Q: The target is a Nudix hydrolase domain-containing protein, with the sequence: MQRITNCVYIKDNQALLLQKPRRDWWVAPGGKMEPGESVRDAVIREYREETGIYVKNPEIKGIFTFIIKDGNDVVSEWMMFTFLATEGDGLMLEESPEGILEWQPVEAIQSLDMAEGDRHILEYVVHGQGVIYGTFTYTKDFELLSYRLDPS

The starting binder is a nanobody, numbered sequentially along its chain: DVQLVESGGGLVQPGGSLRLSCAASGRTFRNLVMGWFRQAPGKAREFVVAISPSGRTDDAVSLEGRFTISRDNAKNTVYLQINSLRPEDTAVYYCASATFLNPYFPYTESDFDYWGQGTLVTVSS

Folding the sequences together gives this model.
């Protein structure tokens, strides 16, 4: 099962987000875990690779399962571990190899184009308390079919 | 379960165009994500473009939209149209299939399940 980490980095009431070029979707920077990494080590490494920033003391905020269905058949499944950070060192890359990095006002996040499941995730990560758990079910074209959130 | 056979490679002039085909044998073709990779001499195999069962396409950012994928589900065939060919496009082009690709991350070889043998495209310098 594939494992993915990402992080919302908030500074001065702004979140650093990445716009993916093909769909113009905004995402929290992150990526695939490598063998032998903890989720915390993976998110710190991936975040630096995509943004140039060393996030400090990232806090786990969400643990999610993603399911892709084709009719009634499950055709893919992965986990995502979403962190929040408010401290970081280093200089932001002028261009990420993955897309366009931009600081977005926290209050503007919900109006950005994104996968619909991410809208729920980012709302909780930015404004919620504790760790949230959830499952998101999508079509193969990444259209949200259903979701469930289980607050702590 | 799926066999993929590429065709249409050859020698072309800079600025020219070429259409590659990939014939799939398998009853589930219409449910697969289909894609193209390429491998230039001495380089790693790199993602070019993919198409979902419903026709949504994803292409590599660096290729500037010169590569267009299409599919014909009745013929179990996927196509790659390459326009404005450059010498750096010289590579072996591979057809590949997957059940699902995560659109948030770069696509790599490990994301694809079945592969063709490749067809060589040479752009004269």
């Amino acid at each position: 099962m594939q494992r993915i980490t990402n992080c919302v980095y908030i500074k001065d009431n702004q979140a650093l987000l990445l716009q993916k070029p093909r769909r113009d979707w905004w995402v929290a920077p992150g990526g695939k875990m490598e063998p032998g990494e903890s989720v915390r080590d993976a998110v710190i490494r991936e975040y630096r690779e995509e943004t140039g920033i060393y996030v400090k003391n990232p806090e786990i905020k969400g643990i999610f399962t993603f399911i892709i269905k084709d009719g009634n058949d499950v055709v893919s499944e992965w986990m995502m571990f979403t962190f929040l950070a408010t401290e970081g060192d280093g200089l932001m890359l002028e261009e990420s190899p993955e897309g366009i990095l931009e600081w977005q006002p926290v209050e503007a996040i919900q109006s950005l184009d994104m996968a619909e499941g991410d809208r729920h995730i980012l709302e909780y990560v930015v404004h919620g308390q504790g760790v949230i758990y959830g499952t998101f079910t999508y079509t193969k074209d990444f259209e949200l079919l259903s979701y469930r959130l289980d607050p702590s | 379960d799926v066999q993929l056979v590429e065709s249409g490679g050859g020698l072309v002039q800079p600025g020219g165009s070429l259409r590659l085909s990939c014939a799939a044998s398998g009853r589930t073709f219409r449910n697969l994500v289909m894609g193209w990779f390429r491998q230039a001499p001495g380089k790693a195999r790199e993602f070019v473009v993919a198409i979902s069962p419903s026709g949504r396409t994803d292409d590599a950012v660096s290729l500037e939209g010169r590569f267009t994928i299409s599919r014909d589900n009745a013929k179990n065939t996927v196509y790659l149209q390459i326009n404005s060919l450059r010498p750096e496009d010289t590579a072996v082009y591979y057809c590949a299939s997957a059940t699902f690709l995560n659109p948030y991350f770069p696509y790599t070889e490990s994301d694809f399940d079945y592969w063709g043998q490749g067809t060589l495209v040479t752009v004269s310098s």

A: All structures and binding effects here are model predictions, so experiments might show something different.

Q: Does the Pro53Ser design bind the target less or more avidly than the starting nanobody?

A: About equally avidly, by prediction. Pro53, in CDR2, only grazes target Lys140, while serine forms a hydrogen bond to it. That bond may gain little over the ones both side chains could make with water. The starting design stays.

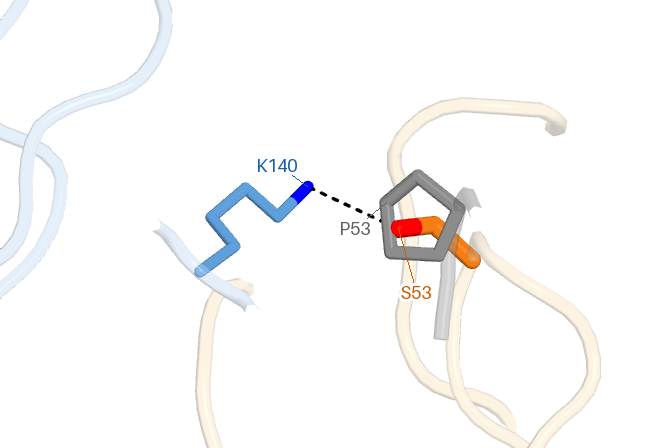
Pro53Ser beside target Lys140, with the old side chain gray, the new one orange and the target residue blue. Only one of the repeated predictions is pictured each time, with dashes for its possible hydrogen bonds; the description keeps to bonds found in a majority of the models.

Q: True or false: Asp58Ser would outperform the starting design.

A: False, it is predicted to underperform and is dropped. Asp58 in CDR2 rests against target Arg22 and forms a salt bridge with it. The serine design has no reliably modelled binding position, so the cause is an inference: losing a negative charge near that arginine probably hurts.

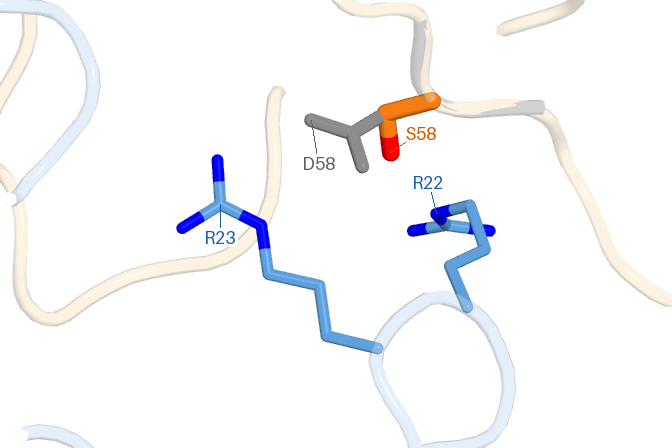
Asp58Ser laid onto the earlier pose, with target Arg22 and Arg23.

Q: Is this binder improved by Phe105Tyr?

A: It appears so in the predictions. Phe105 in CDR3 lies against target Ile4 and Gly31, whereas tyrosine meets Gln2, Ile4 and Lys32. Its hydroxyl may suit those more polar neighbors.

Other contacts shift too. Binder Asp59 takes over the packing and salt bridge with target Arg22 from Asp58, framework Val61 reaches target Glu98, and binder Tyr104 loses a backbone hydrogen bond to target Lys20. This becomes the best design so far.

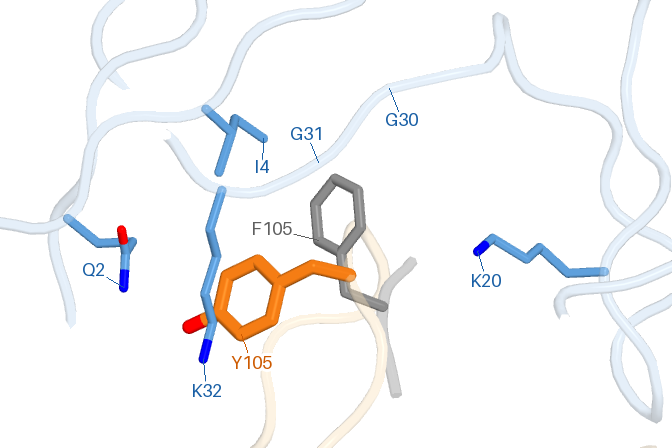
Phe105Tyr with target Gln2, Ile4, Gly31 and Lys32.

Q: What would you expect Thr57Arg/Phe100Glu to do to binding strength, if anything?

A: Probably weaken it greatly, and no dependable pose is predicted. Thr57 in CDR2 hardly meets target Arg22, but Phe100 in CDR3 nestles among target Ile68, Ser76, Trp78, Lys140 and Phe142. Glutamate plausibly suits that largely hydrophobic patch poorly, and the new arginine might repel Arg22. The two effects cannot be separated, and neither substitution is kept.

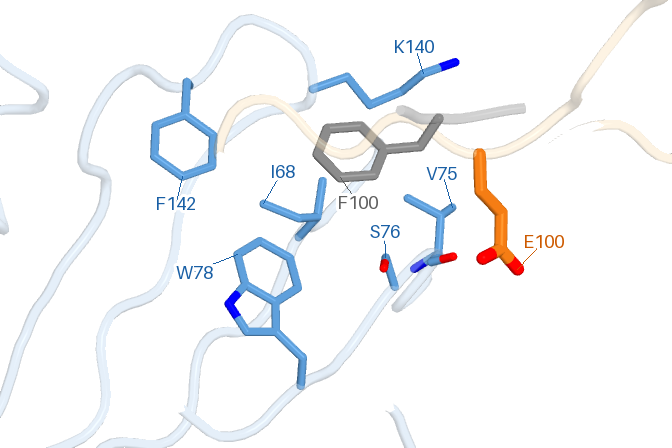
Phe100Glu laid onto the earlier pose, with target Ile68, Ser76, Trp78, Lys140 and Phe142.

Q: Is the binder worse after Asp58Thr than the best design so far?

A: Yes, it is predicted to bind far worse, and its placement becomes uncertain. Binder Asp58 has no stable target contact in the current design, so a lost contact does not explain this. As with serine, removing the charge may matter, or the loop's shape may change. Aspartate stays.

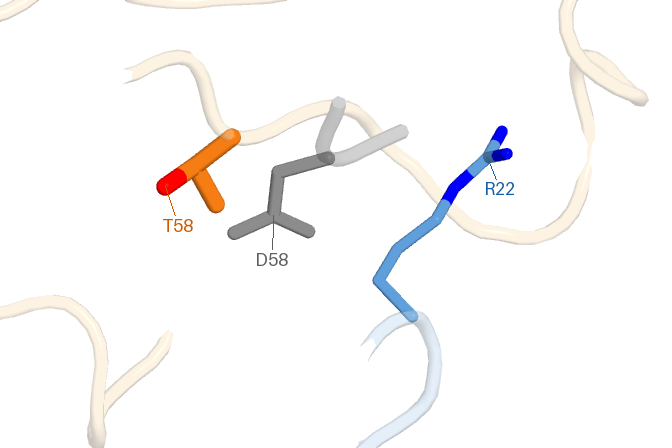
Asp58Thr near target Arg22.

Q: Does the Asp111Asn design bind less or more avidly than the best so far?

A: Far less avidly, by prediction. Asp111 in CDR3 forms a salt bridge with target Lys32. Asparagine is nearly the same size but neutral, and with it the nanobody cannot be placed with confidence. That suggests the charge itself matters, and Asp111 is retained.

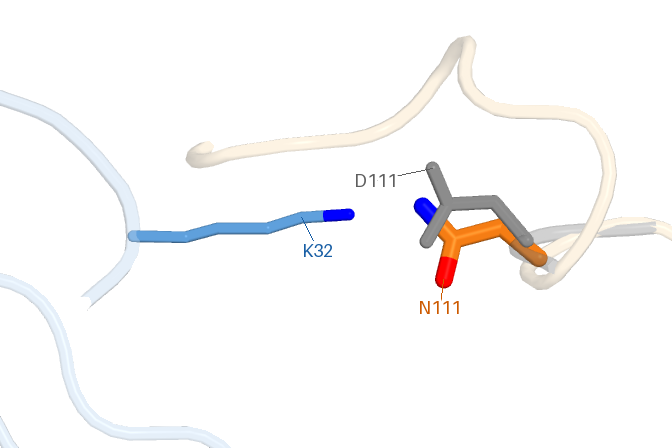
Asp111Asn laid onto the earlier pose, with target Lys32.

Q: True or false: Ser54Arg/Pro103Trp would outperform the best design so far.

A: False, it is expected to underperform badly, and both substitutions are discarded. Ser54 in CDR2 hydrogen-bonds to target Asp141, and Pro103 in CDR3 sits against target Phe142. No trustworthy pose shows the replacements' contacts. Both are much bulkier and might crowd the interface, but neither can be blamed alone.

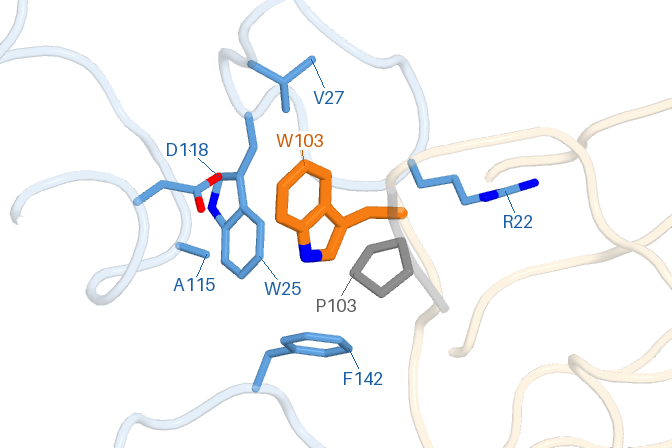
Pro103Trp with target Arg22, Trp25, Val27, Asp118 and Phe142.

Q: Is the binder improved by Pro103Asp?

A: It appears not; predicted binding worsens. The nanobody adopts a different pose, in which the proline's contact with target Phe142 gives way to an aspartate close to target Glu46, Glu50 and Glu98. Like-charge repulsion and the loss of proline's rigidity could both contribute. Proline stays.

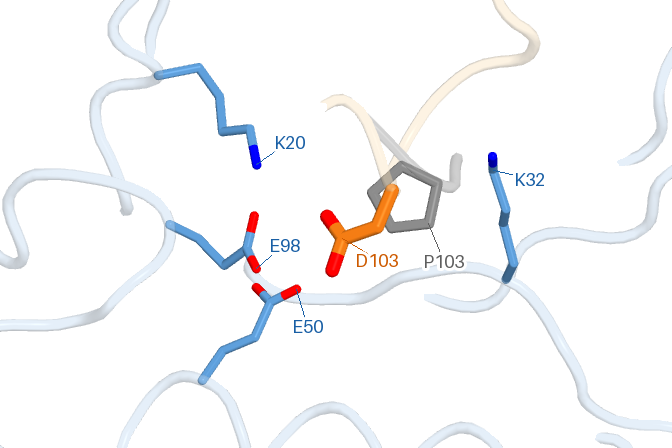
Pro103Asp with the old binder laid onto the new pose, near target Lys20, Lys32, Glu50 and Glu98.

Q: What would you expect Asn102Lys to do to binding?

A: Weaken it sharply, according to the prediction. Asn102 in CDR3 leans on target Trp78, while the lysine design yields no convincing complex. A long, positively charged side chain may fit poorly where the compact amide sits, so asparagine remains.

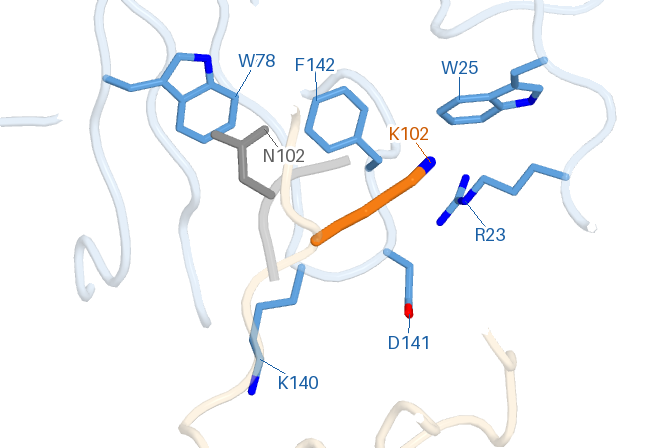
Asn102Lys laid onto the earlier pose, with target Arg23, Trp25, Trp78, Lys140 and Phe142.

Q: Is the binder worse after Pro106Lys?

A: No, it is predicted to bind better. At this CDR3 position, proline and lysine both rest against target Glu98. A positive charge near that glutamate is plausibly favorable, although no salt bridge is modelled, and a freer backbone could also help. The best design so far now carries Phe105Tyr/Pro106Lys.

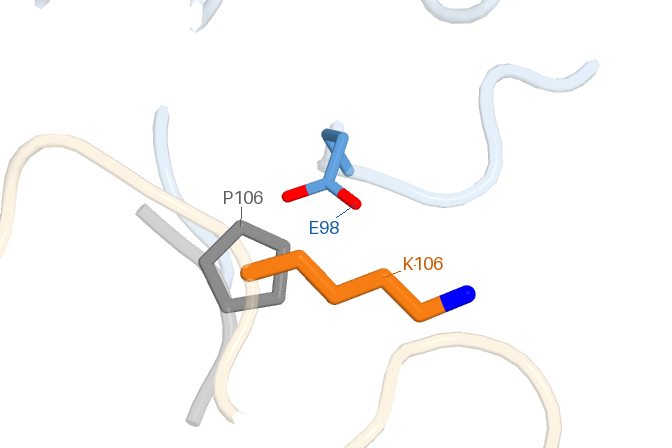
Pro106Lys beside target Glu98.

Q: Does the Asp58Gly/Pro103Ala design bind less or more avidly than that one?

A: Far less avidly, as computed. In the best design so far, binder Asp58 again lies against target Arg22 in a salt bridge, and binder Pro103 contacts target Phe142. Glycine scarcely reaches Arg22, and alanine only brushes target Lys20. Lost charge, lost packing and looser loops may all play a part, in unknown shares. Neither substitution is carried forward.

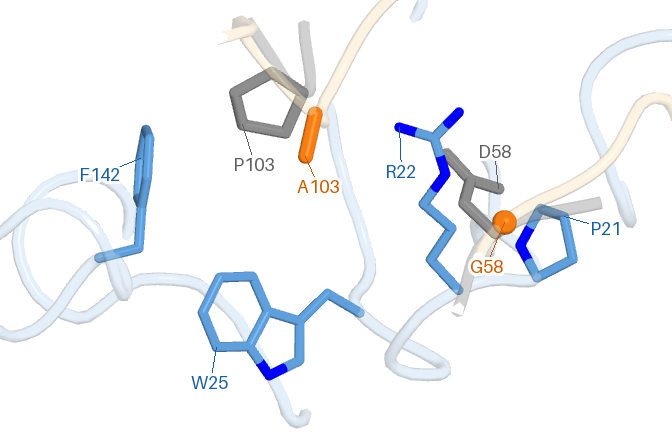
Asp58Gly/Pro103Ala with target Pro21, Arg22, Trp25 and Phe142.

Q: True or false: Ser110Glu would outperform the best design so far.

A: False, the two are predicted to roughly tie. Ser110 in CDR3 just skims target Lys32. Glutamate could in principle pair with that lysine, but it makes no lasting contact with the target. Serine stays.

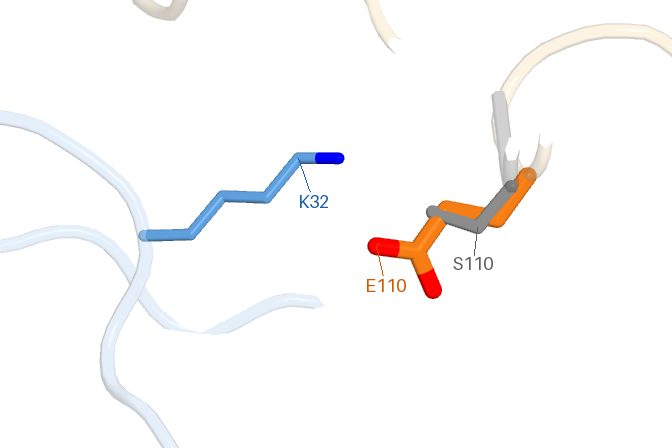
Ser110Glu near target Lys32.

Q: Is the binder improved by Asp58Glu?

A: It appears not; predicted binding hardly changes, so aspartate is kept. Glutamate still lies against target Arg22, though without the salt bridge. Since neutral serine and threonine both fare worse, negative charge here seems to matter more than that particular bridge.

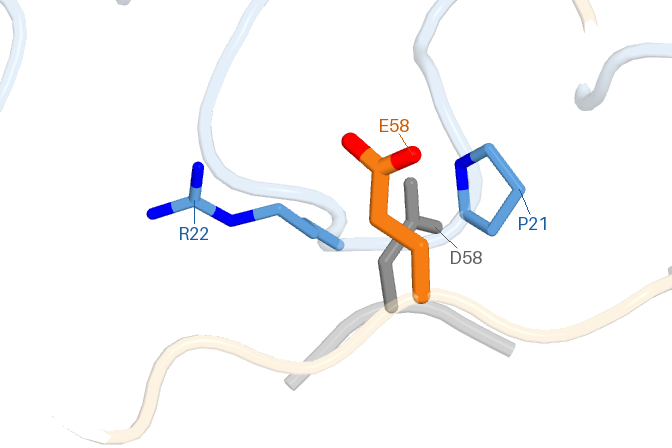
Asp58Glu with target Pro21 and Arg22.

Q: What would you expect Ser54Gly to do to binding, if anything?

A: Probably nothing, going by the prediction. Binder Ser54 hydrogen-bonds to target Asp141, and glycine keeps a link to it through a backbone hydrogen bond. The hydroxyl therefore looks dispensable, but the substitution is not adopted.

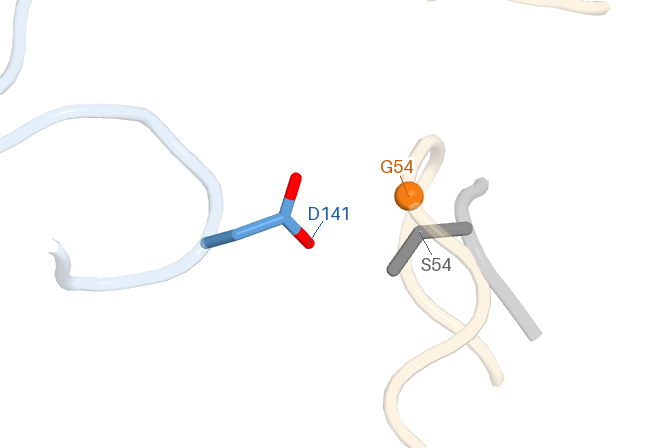
Ser54Gly beside target Asp141.

Q: Is the binder worse after Pro53Ser/Tyr105Val than the best design so far?

A: No, it is predicted to bind better. Binder Ser53, like the proline, only grazes target Lys140 this time. Binder Tyr105 contacts target Gln2, Ile4, Gly31 and Lys32, and valine keeps just Ile4 and Lys32. New hydrogen bonds join binder Asn102 to target Gln2 and binder Thr108 to target Lys32.

The smaller valine may let its neighbors approach the target. Pro53Ser alone is neutral in the starting design, which fits that idea, but valine is not tested alone. Both substitutions join Pro106Lys in the best design so far.

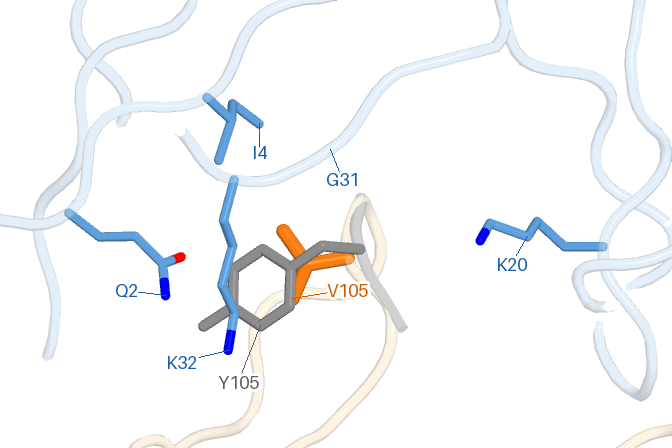
Tyr105Val with target Gln2, Ile4, Gly31 and Lys32.

Q: On this background, does Ser110Glu make the nanobody bind less or more avidly?

A: About equally avidly, by prediction. Once more, serine's marginal touch on target Lys32 gives way to a glutamate with no steady partner, suggesting that this position adds little to the interface. Serine is retained.

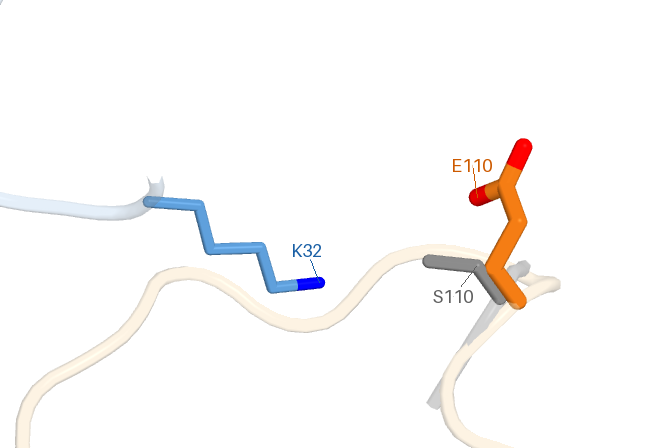
Ser110Glu with target Lys32.

Q: True or false: Tyr107Pro would outperform the best design so far.

A: False, they are expected to be about level. Neither residue at this CDR3 position holds a consistent target contact, which may be why such a drastic swap is tolerated. Binder Val105 gains a contact with target Gly31 without evident benefit, and tyrosine stays.

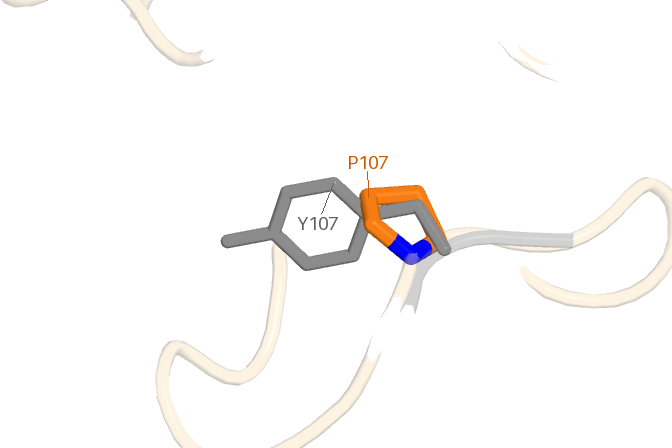
Tyr107Pro, with no target residue close enough to be drawn.

Q: Which design is best overall?

A: The one carrying Pro53Ser/Phe105Val/Pro106Lys relative to the start. It is predicted to bind far better than the starting nanobody, with moderate confidence in the modelled interface. Its sequence is: DVQLVESGGGLVQPGGSLRLSCAASGRTFRNLVMGWFRQAPGKAREFVVAISSSGRTDDAVSLEGRFTISRDNAKNTVYLQINSLRPEDTAVYYCASATFLNPYVKYTESDFDYWGQGTLVTVSS

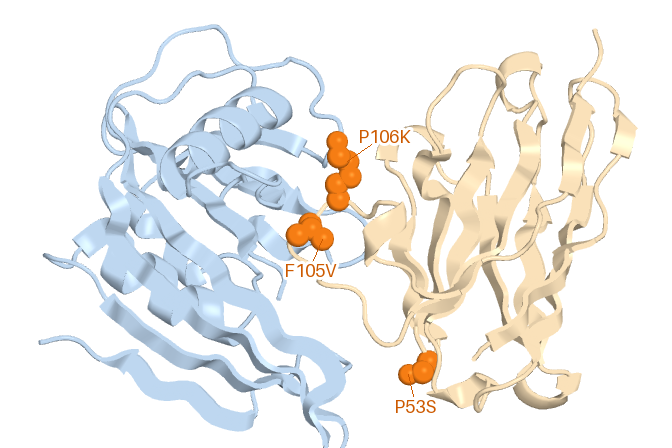
The whole final complex, with the target pale blue, the binder pale orange and the side chains that differ from the start as orange spheres.

Q: What does this target want from a binder?

A: The predictions favor a hydrophobic CDR3 core. Binder Phe100 covers target Ile68, Trp78 and Phe142, and Pro103 also meets Phe142. Binder Tyr104, never substituted, lies among target Ile4, Val27, Phe66, Trp78, Met80 and Phe142 and hydrogen-bonds to Asp118. A compact, neutral Asn102 suits target Trp78 and Gln2.

Around that core, they favor complementary charges: Asp111 for target Lys32, Lys106 beside target Glu98, and acidic residues at 58 and 59 near target Arg22, with Asp59 holding the final salt bridge. At binder position 105, against target Ile4 and Lys32, tyrosine does better than phenylalanine, and valine together with Ser53 does better still. Binder positions 53, 54, 107 and 110 tolerate the single substitutions tried.

The predictions argue against neutralizing binder Asp58 or Asp111, or placing lysine at 102 or aspartate at 103. Replacing Phe100 with glutamate, or Pro103 with tryptophan or alanine, also looks risky, though that evidence comes only from paired substitutions.